Scientist: The target is an EndA/NucM family nuclease from Bdellovibrionota, possibly just one domain of it: MNVEHTWPQSKGAVGDAKSDLHHLYPADSKVNSTRSNFPFCEVSSLKWQNKVSKQGKNKWGENCFEPPAGHKGNVARASFYFAIKYGKQIDEHEEKILREWNKEDPVDQDEVDRNRVIYNYQGNSNVFVEHPEFVDQIKNF

The starting design is a 63-residue minibinder: MIDDNKLYVERTPDKVTLYFGGFSITLDAKSKEGKNAYKIIKELLKNMSPEDALLRFLIFLKQ

Where do they meet?

Colleague: The structures and outcomes here all come from computation, and none is a measurement. The binder starts with a strand and its second helix against the target. Binder F23 and I25, on the strand, cover target Y81, I84, K85 and V127, while G22, F23 and S24 make hydrogen bonds among target K85, N124 and S125. Along the helix, binder E51 meets target H131, and L54, L55, L58, I59 and K62 follow a largely hydrophobic surface from target F134 past I138 to F141. Binder I2 rests on target Y119 and E130.

Scientist: Does the K62R variant lose affinity for the target?

Colleague: No, it is predicted to gain affinity. Binder K62, near the end of the second helix, lies against target I84, I138, N140 and F141 and hydrogen bonds to the backbone of K88. Arginine keeps the hydrophobic contacts and bonds to the backbones of target A83, K88 and N140. Its broad guanidinium group can serve several carbonyls at once, which probably explains the gain. This design becomes the incumbent, the best so far and the basis for the next replacement.

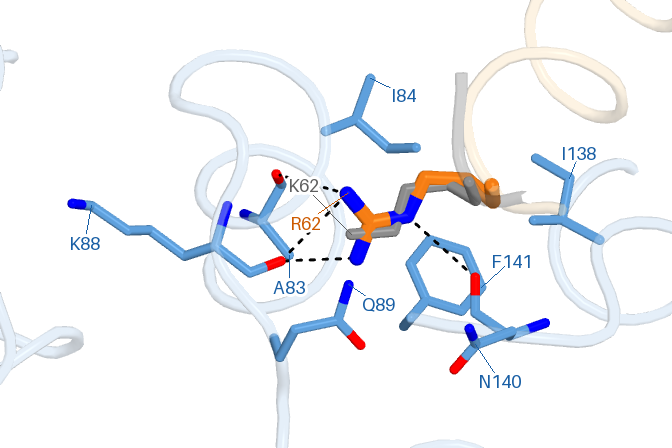
Binder K62R beside target A83, I84, K88, I138, N140 and F141, with the old side chain in gray, the new one in orange and target residues in blue. Here and below, any dashes link polar atoms that lie close in one sampled model; some don't hold up in repeat predictions, and the text doesn't count them.

Scientist: How does F23E alter the interaction between binder and target?

Colleague: The predicted interaction is greatly diminished. Binder F23 sits on the third strand, with its ring against target Y81 and V127 and its backbone bonded to S125. The glutamate variant cannot be placed reliably, so its contacts are unknown. I infer that a charged group is a poor substitute for a ring on this nonpolar patch. The incumbent stays.

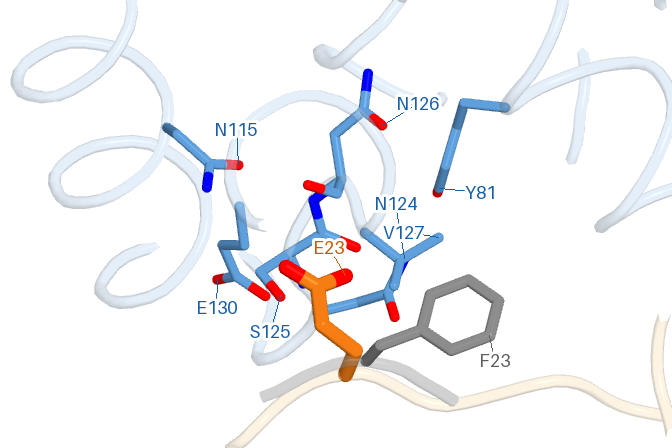
Binder F23E overlaid on the incumbent's pose, near target Y81, S125 and V127.

Scientist: What does E51S do to the strength of the complex?

Colleague: It weakens it sharply in the prediction, leaving the docking uncertain. In the incumbent, binder E51 on the second helix hydrogen bonds to target H131 and touches H131 and F134, though it also lies near the like charge of target E133. Serine may offer too little surface there, but that does not show that an acid or its hydrogen bond is required. E51 stays for this round.

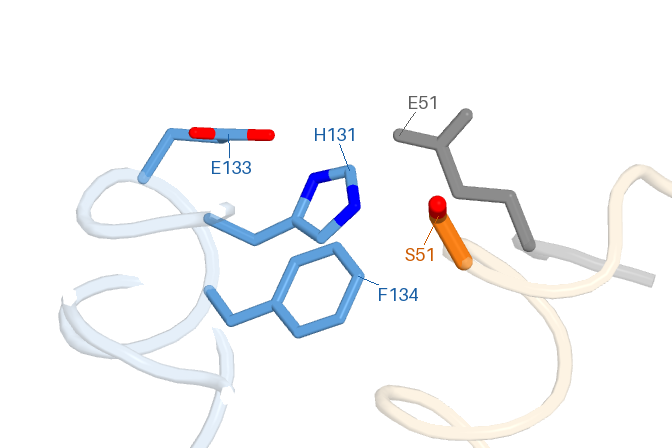
Binder E51S overlaid on the incumbent's pose, beside target H131, E133 and F134.

Scientist: Would the binder bind better or worse after L54Y?

Colleague: Much worse, according to the model. Binder L54, a turn further along that helix, leans on target F134, and with tyrosine no dependable arrangement emerges. One possibility is that the hydroxyl lands in hydrophobic surroundings with nothing to bond to. The replacement is dropped.

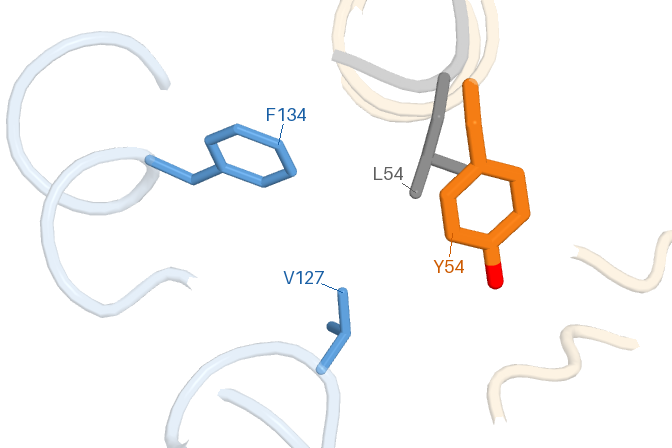
Binder L54Y overlaid on the incumbent's pose, beside target V127 and F134.

Scientist: What is the effect of F23N, I25V and E51F together?

Colleague: Negative, and strongly so, in predicted binding. The design gives up the binder's ring against target Y81 and V127, shortens the strand residue covering target I84 and K85, and removes the hydrogen bond to target H131. Its binding mode is unresolved, and the blame cannot be divided among the replacements. None is kept.

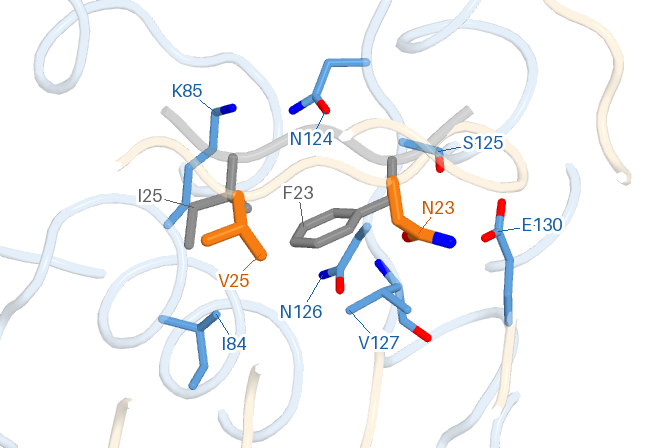
Binder F23N and I25V overlaid on the incumbent's pose, near target I84, K85, S125 and V127.

Scientist: Tell me plainly whether F23L helps or harms binding.

Colleague: It is predicted to harm it badly, with no trustworthy fit to the target. Leucine is hydrophobic, so this says more than the glutamate did. Spanning target Y81 and V127 seems to take the reach or flat face of phenylalanine, beyond mere nonpolar character. The binder keeps F23.

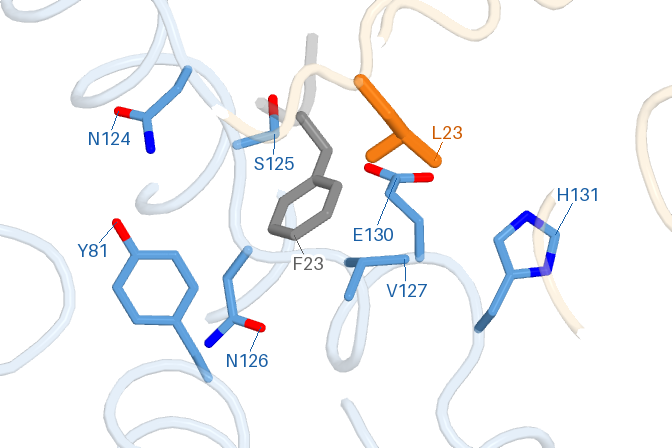
Binder F23L near target Y81, S125 and V127.

Scientist: Does a design with F20L, G22K and S24M lose affinity?

Colleague: Yes, a great deal of predicted affinity is lost. In the incumbent, binder F20 on the second strand grazes target H131, G22 in the following loop pairs backbone to backbone with target S125, and S24 hydrogen bonds to target K85 and N124. Lysine may distort a turn that suits glycine, and methionine lacks serine's hydroxyl. The variant has no clear placement to test either idea, and it is set aside.

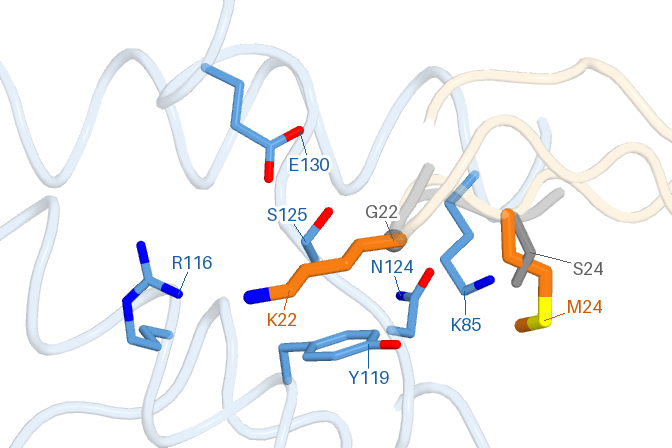
Binder G22K and S24M overlaid on the incumbent's pose, near target K85, N124 and S125.

Scientist: How do F23K, S24P and R62H together alter the interaction?

Colleague: It is severely diminished in the model, which cannot settle on a complex. Lysine replaces the binder's ring at target Y81 and V127. Proline removes the backbone NH and hydroxyl where the strand meets target K85 and N124. Histidine is probably too short for arginine's bonds to target A83, K88 and N140. Any of these could be responsible, and the incumbent stands.

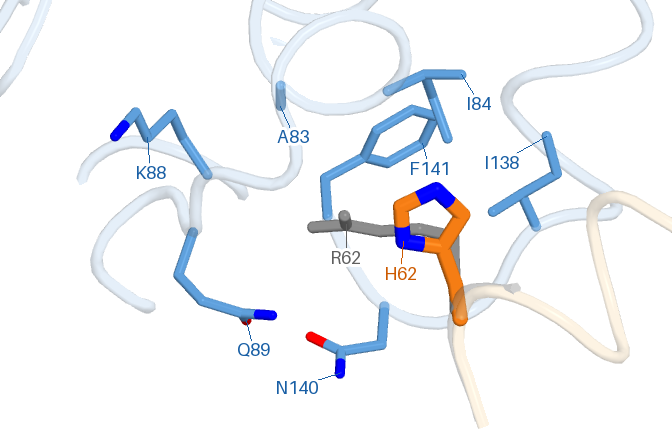
Binder R62H overlaid on the incumbent's pose, among target A83, I84, K88, N140 and F141.

Scientist: What does R62I alone do to the strength of the complex?

Colleague: The computed complex is far weaker, and its geometry is in doubt. Isoleucine might seem suited to target I84, I138 and F141, but its side chain cannot bond to the target backbone as binder R62 does. The position appears to want a long nonpolar stem tipped with hydrogen bond donors. Arginine remains.

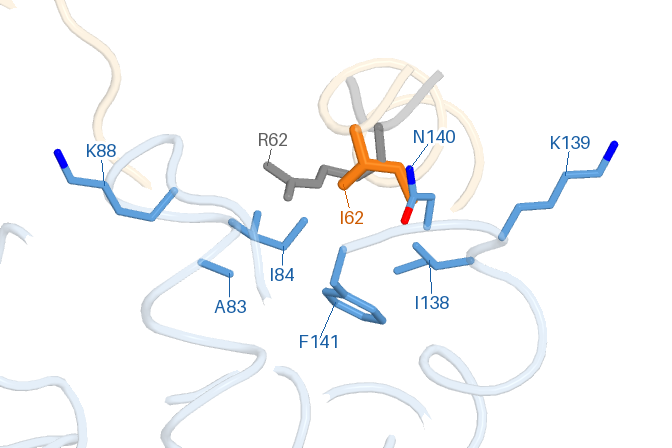
Binder R62I among target A83, I84, K88, I138, N140 and F141.

Scientist: Would binding be better or worse after I2L?

Colleague: Neither, it is expected to be similar. Binder I2, in the N-terminal loop, touches target Y119, whereas leucine makes no persistent contact. That peripheral touch seems to contribute little. With nothing gained, the incumbent is unchanged.

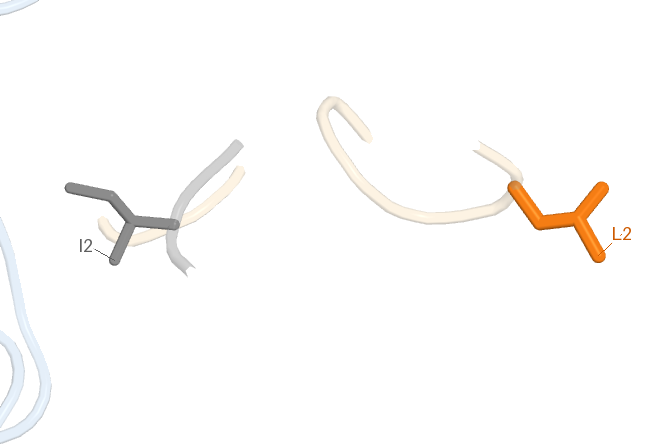
Binder I2L with the earlier binder overlaid on the new pose, and no target residue near enough to draw.

Scientist: What is the effect of D4K on binding?

Colleague: Positive, and the predicted gain is large. Binder D4, in the same loop, has no lasting contact with the target. Lysine lies along target Y119 and forms a salt bridge with target E130, so trading an acid for a base near that glutamate plausibly helps. The strand adjusts too: binder F23 gains target I84 and K85 while losing Y81 and its bond to S125, and S24 gains a hydrogen bond to K85. Binder I2 leaves Y119. This is the new incumbent, carrying K62R and D4K.

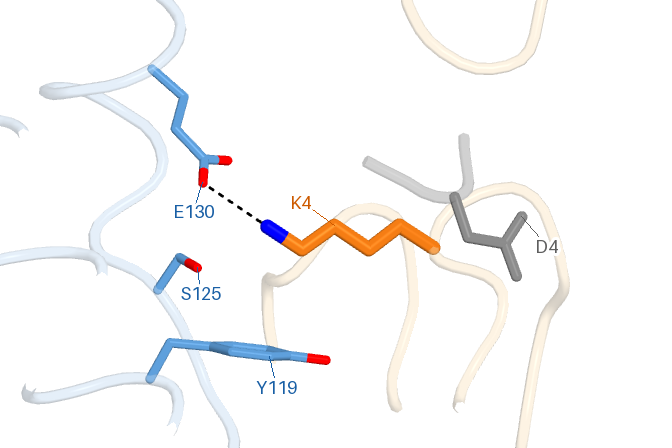
Binder D4K beside target Y119, S125 and E130.

Scientist: Do P13K, E51P and L54F together help or harm?

Colleague: They help, by the prediction. Binder position 13, in a loop, stays clear of the target. On the second helix, E51 has been touching target H131 and F134, and L54 touching V127 and F134, but P51 and F54 only brush those partners. Meanwhile binder F20 settles against target V127, H131 and F134. Proline also removes the acid near target E133, and phenylalanine lacks the hydroxyl of the earlier tyrosine. Repacking around F20 may be the benefit, though no replacement can be credited alone. All three enter the incumbent, even though binder K4 loses its contacts with target Y119 and E130, and L58 loses target I84.

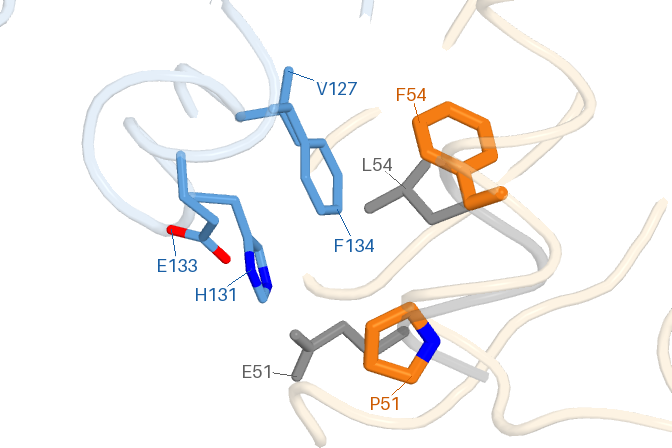
Binder E51P and L54F beside target V127, H131, E133 and F134.

Scientist: Is affinity lost with I2K, L27Q and E33Q?

Colleague: Yes, the modelled loss is large. Binder I2 is back on target Y119 in the incumbent, and lysine gives up that contact. Positions 27, on the third strand, and 33, on the first helix, do not engage the target before or after. Further away, binder I59 loses target Q137, and R62 loses a backbone hydrogen bond to target N140. An indirect effect through the binder's fold is possible, but the contacts do not identify its source. The design is discarded.

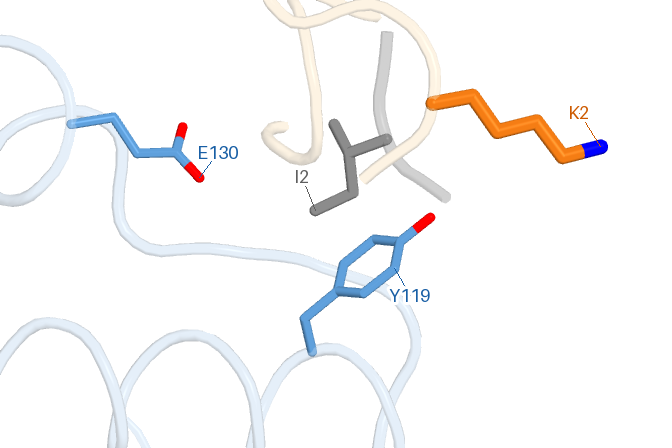
Binder I2K near target Y119 and E130.

Scientist: How does I2K by itself alter the interaction?

Colleague: It leaves the predicted interaction essentially unaltered. The lysine only skims target Y119, where isoleucine sits more firmly. So I2K alone does not account for the previous loss, and the incumbent keeps I2.

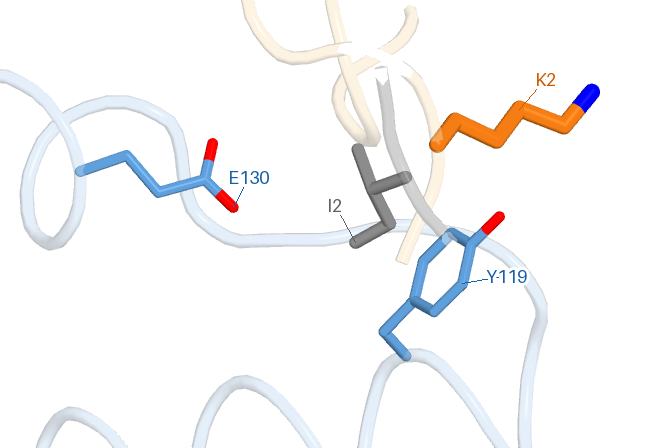
Binder I2K on its own, near target Y119 and E130.

Scientist: What do E33Q, I41V and F60K do to the strength of the complex?

Colleague: Nothing notable is predicted. Binder positions 33 and 41 on the first helix and 60 on the second make no regular target contact with either side chain. Since E33Q is tolerated here and I2K alone, suspicion for the earlier loss falls on L27Q, perhaps because it disturbs the binder's core. That replacement is never tested alone, so this is an inference. The incumbent holds.

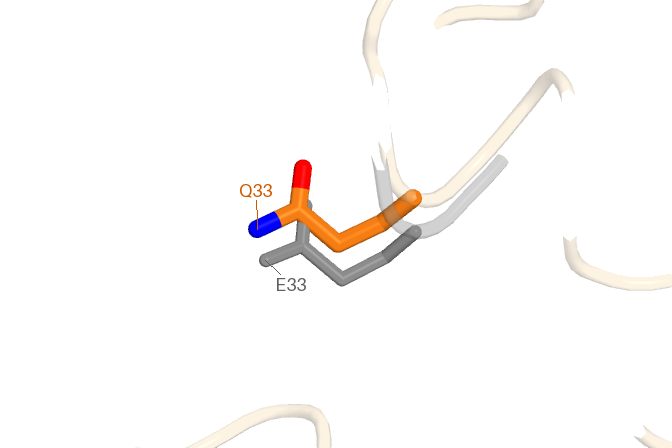
Binder E33Q, with no target residue near enough to draw.

Scientist: Would it bind better or worse after L44K?

Colleague: Far worse, the prediction says. Neither leucine nor lysine at this position on the binder's first helix holds any contact with the target, and the one contact lost is between binder I59 and target Q137. That hardly explains so large a drop. L44 may help pack the binder's helices together, a job a charged residue would do poorly. Leucine stays.

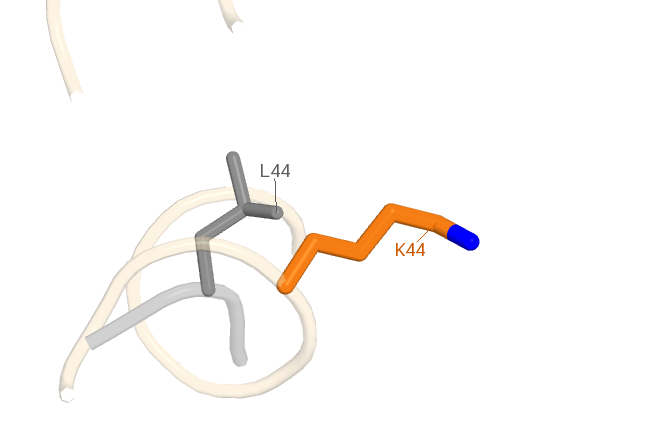
Binder L44K with the earlier binder overlaid on the new pose, and no target residue near enough to draw.

Scientist: And the effect of F23E on the present incumbent?

Colleague: Negative, heavily so in the model. Binder F23 now lies against target Y81, I84, K85 and V127, with its backbone bonded to S125. Glutamate again leaves no credible docking, even with target K85 nearby as a possible partner. The improvements elsewhere apparently cannot make up for the ring, and F23 is retained.

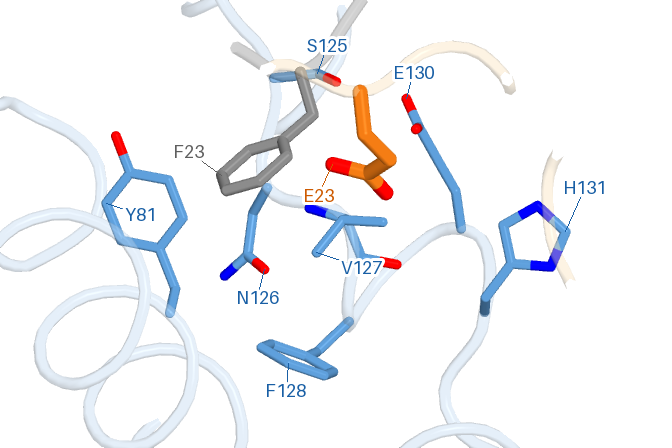
Binder F23E overlaid on the incumbent's pose, near target Y81, S125, V127 and H131.

Scientist: Which design comes out best overall?

Colleague: The one carrying D4K, P13K, E51P, L54F and K62R. It is predicted to bind far better than the start, with a confidently modelled interface: MIDKNKLYVERTKDKVTLYFGGFSITLDAKSKEGKNAYKIIKELLKNMSPPDAFLRFLIFLRQ

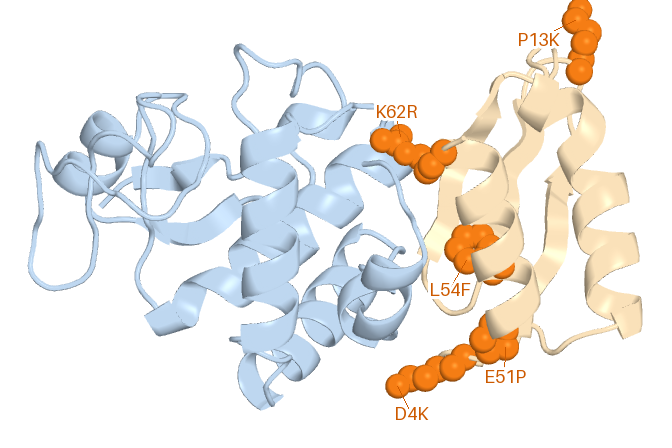
The whole final complex, with the target in pale blue, the binder in pale orange and side chains that differ from the start as orange spheres.

Scientist: So what does this target want from a binder?

Colleague: The predictions favor phenylalanine at binder 23, covering target Y81, I84, K85 and V127, and arginine at 62, lying against target I84, I138 and F141 while bonding to the backbones of A83, K88 and N140. Around these, the best design has binder G22 and S24 bonding to target S125 and K85, F20 against target V127, H131 and F134, and I25 against target I84. Hydrophobic L55, L58 and I59 cover target F134, Q137 and I138. These supporting roles rest mainly on contacts, since none is tested singly.

Lysine is favored over aspartate at binder 4, near target E130, although its salt bridge does not persist. P51 and F54 are favored as part of a combination with K13, while position 2 is forgiving. The predictions argue against smaller or charged residues at 23, isoleucine at 62, serine at 51 and tyrosine at 54. They also favor keeping binder L44, and probably L27, hydrophobic, even though neither touches the target.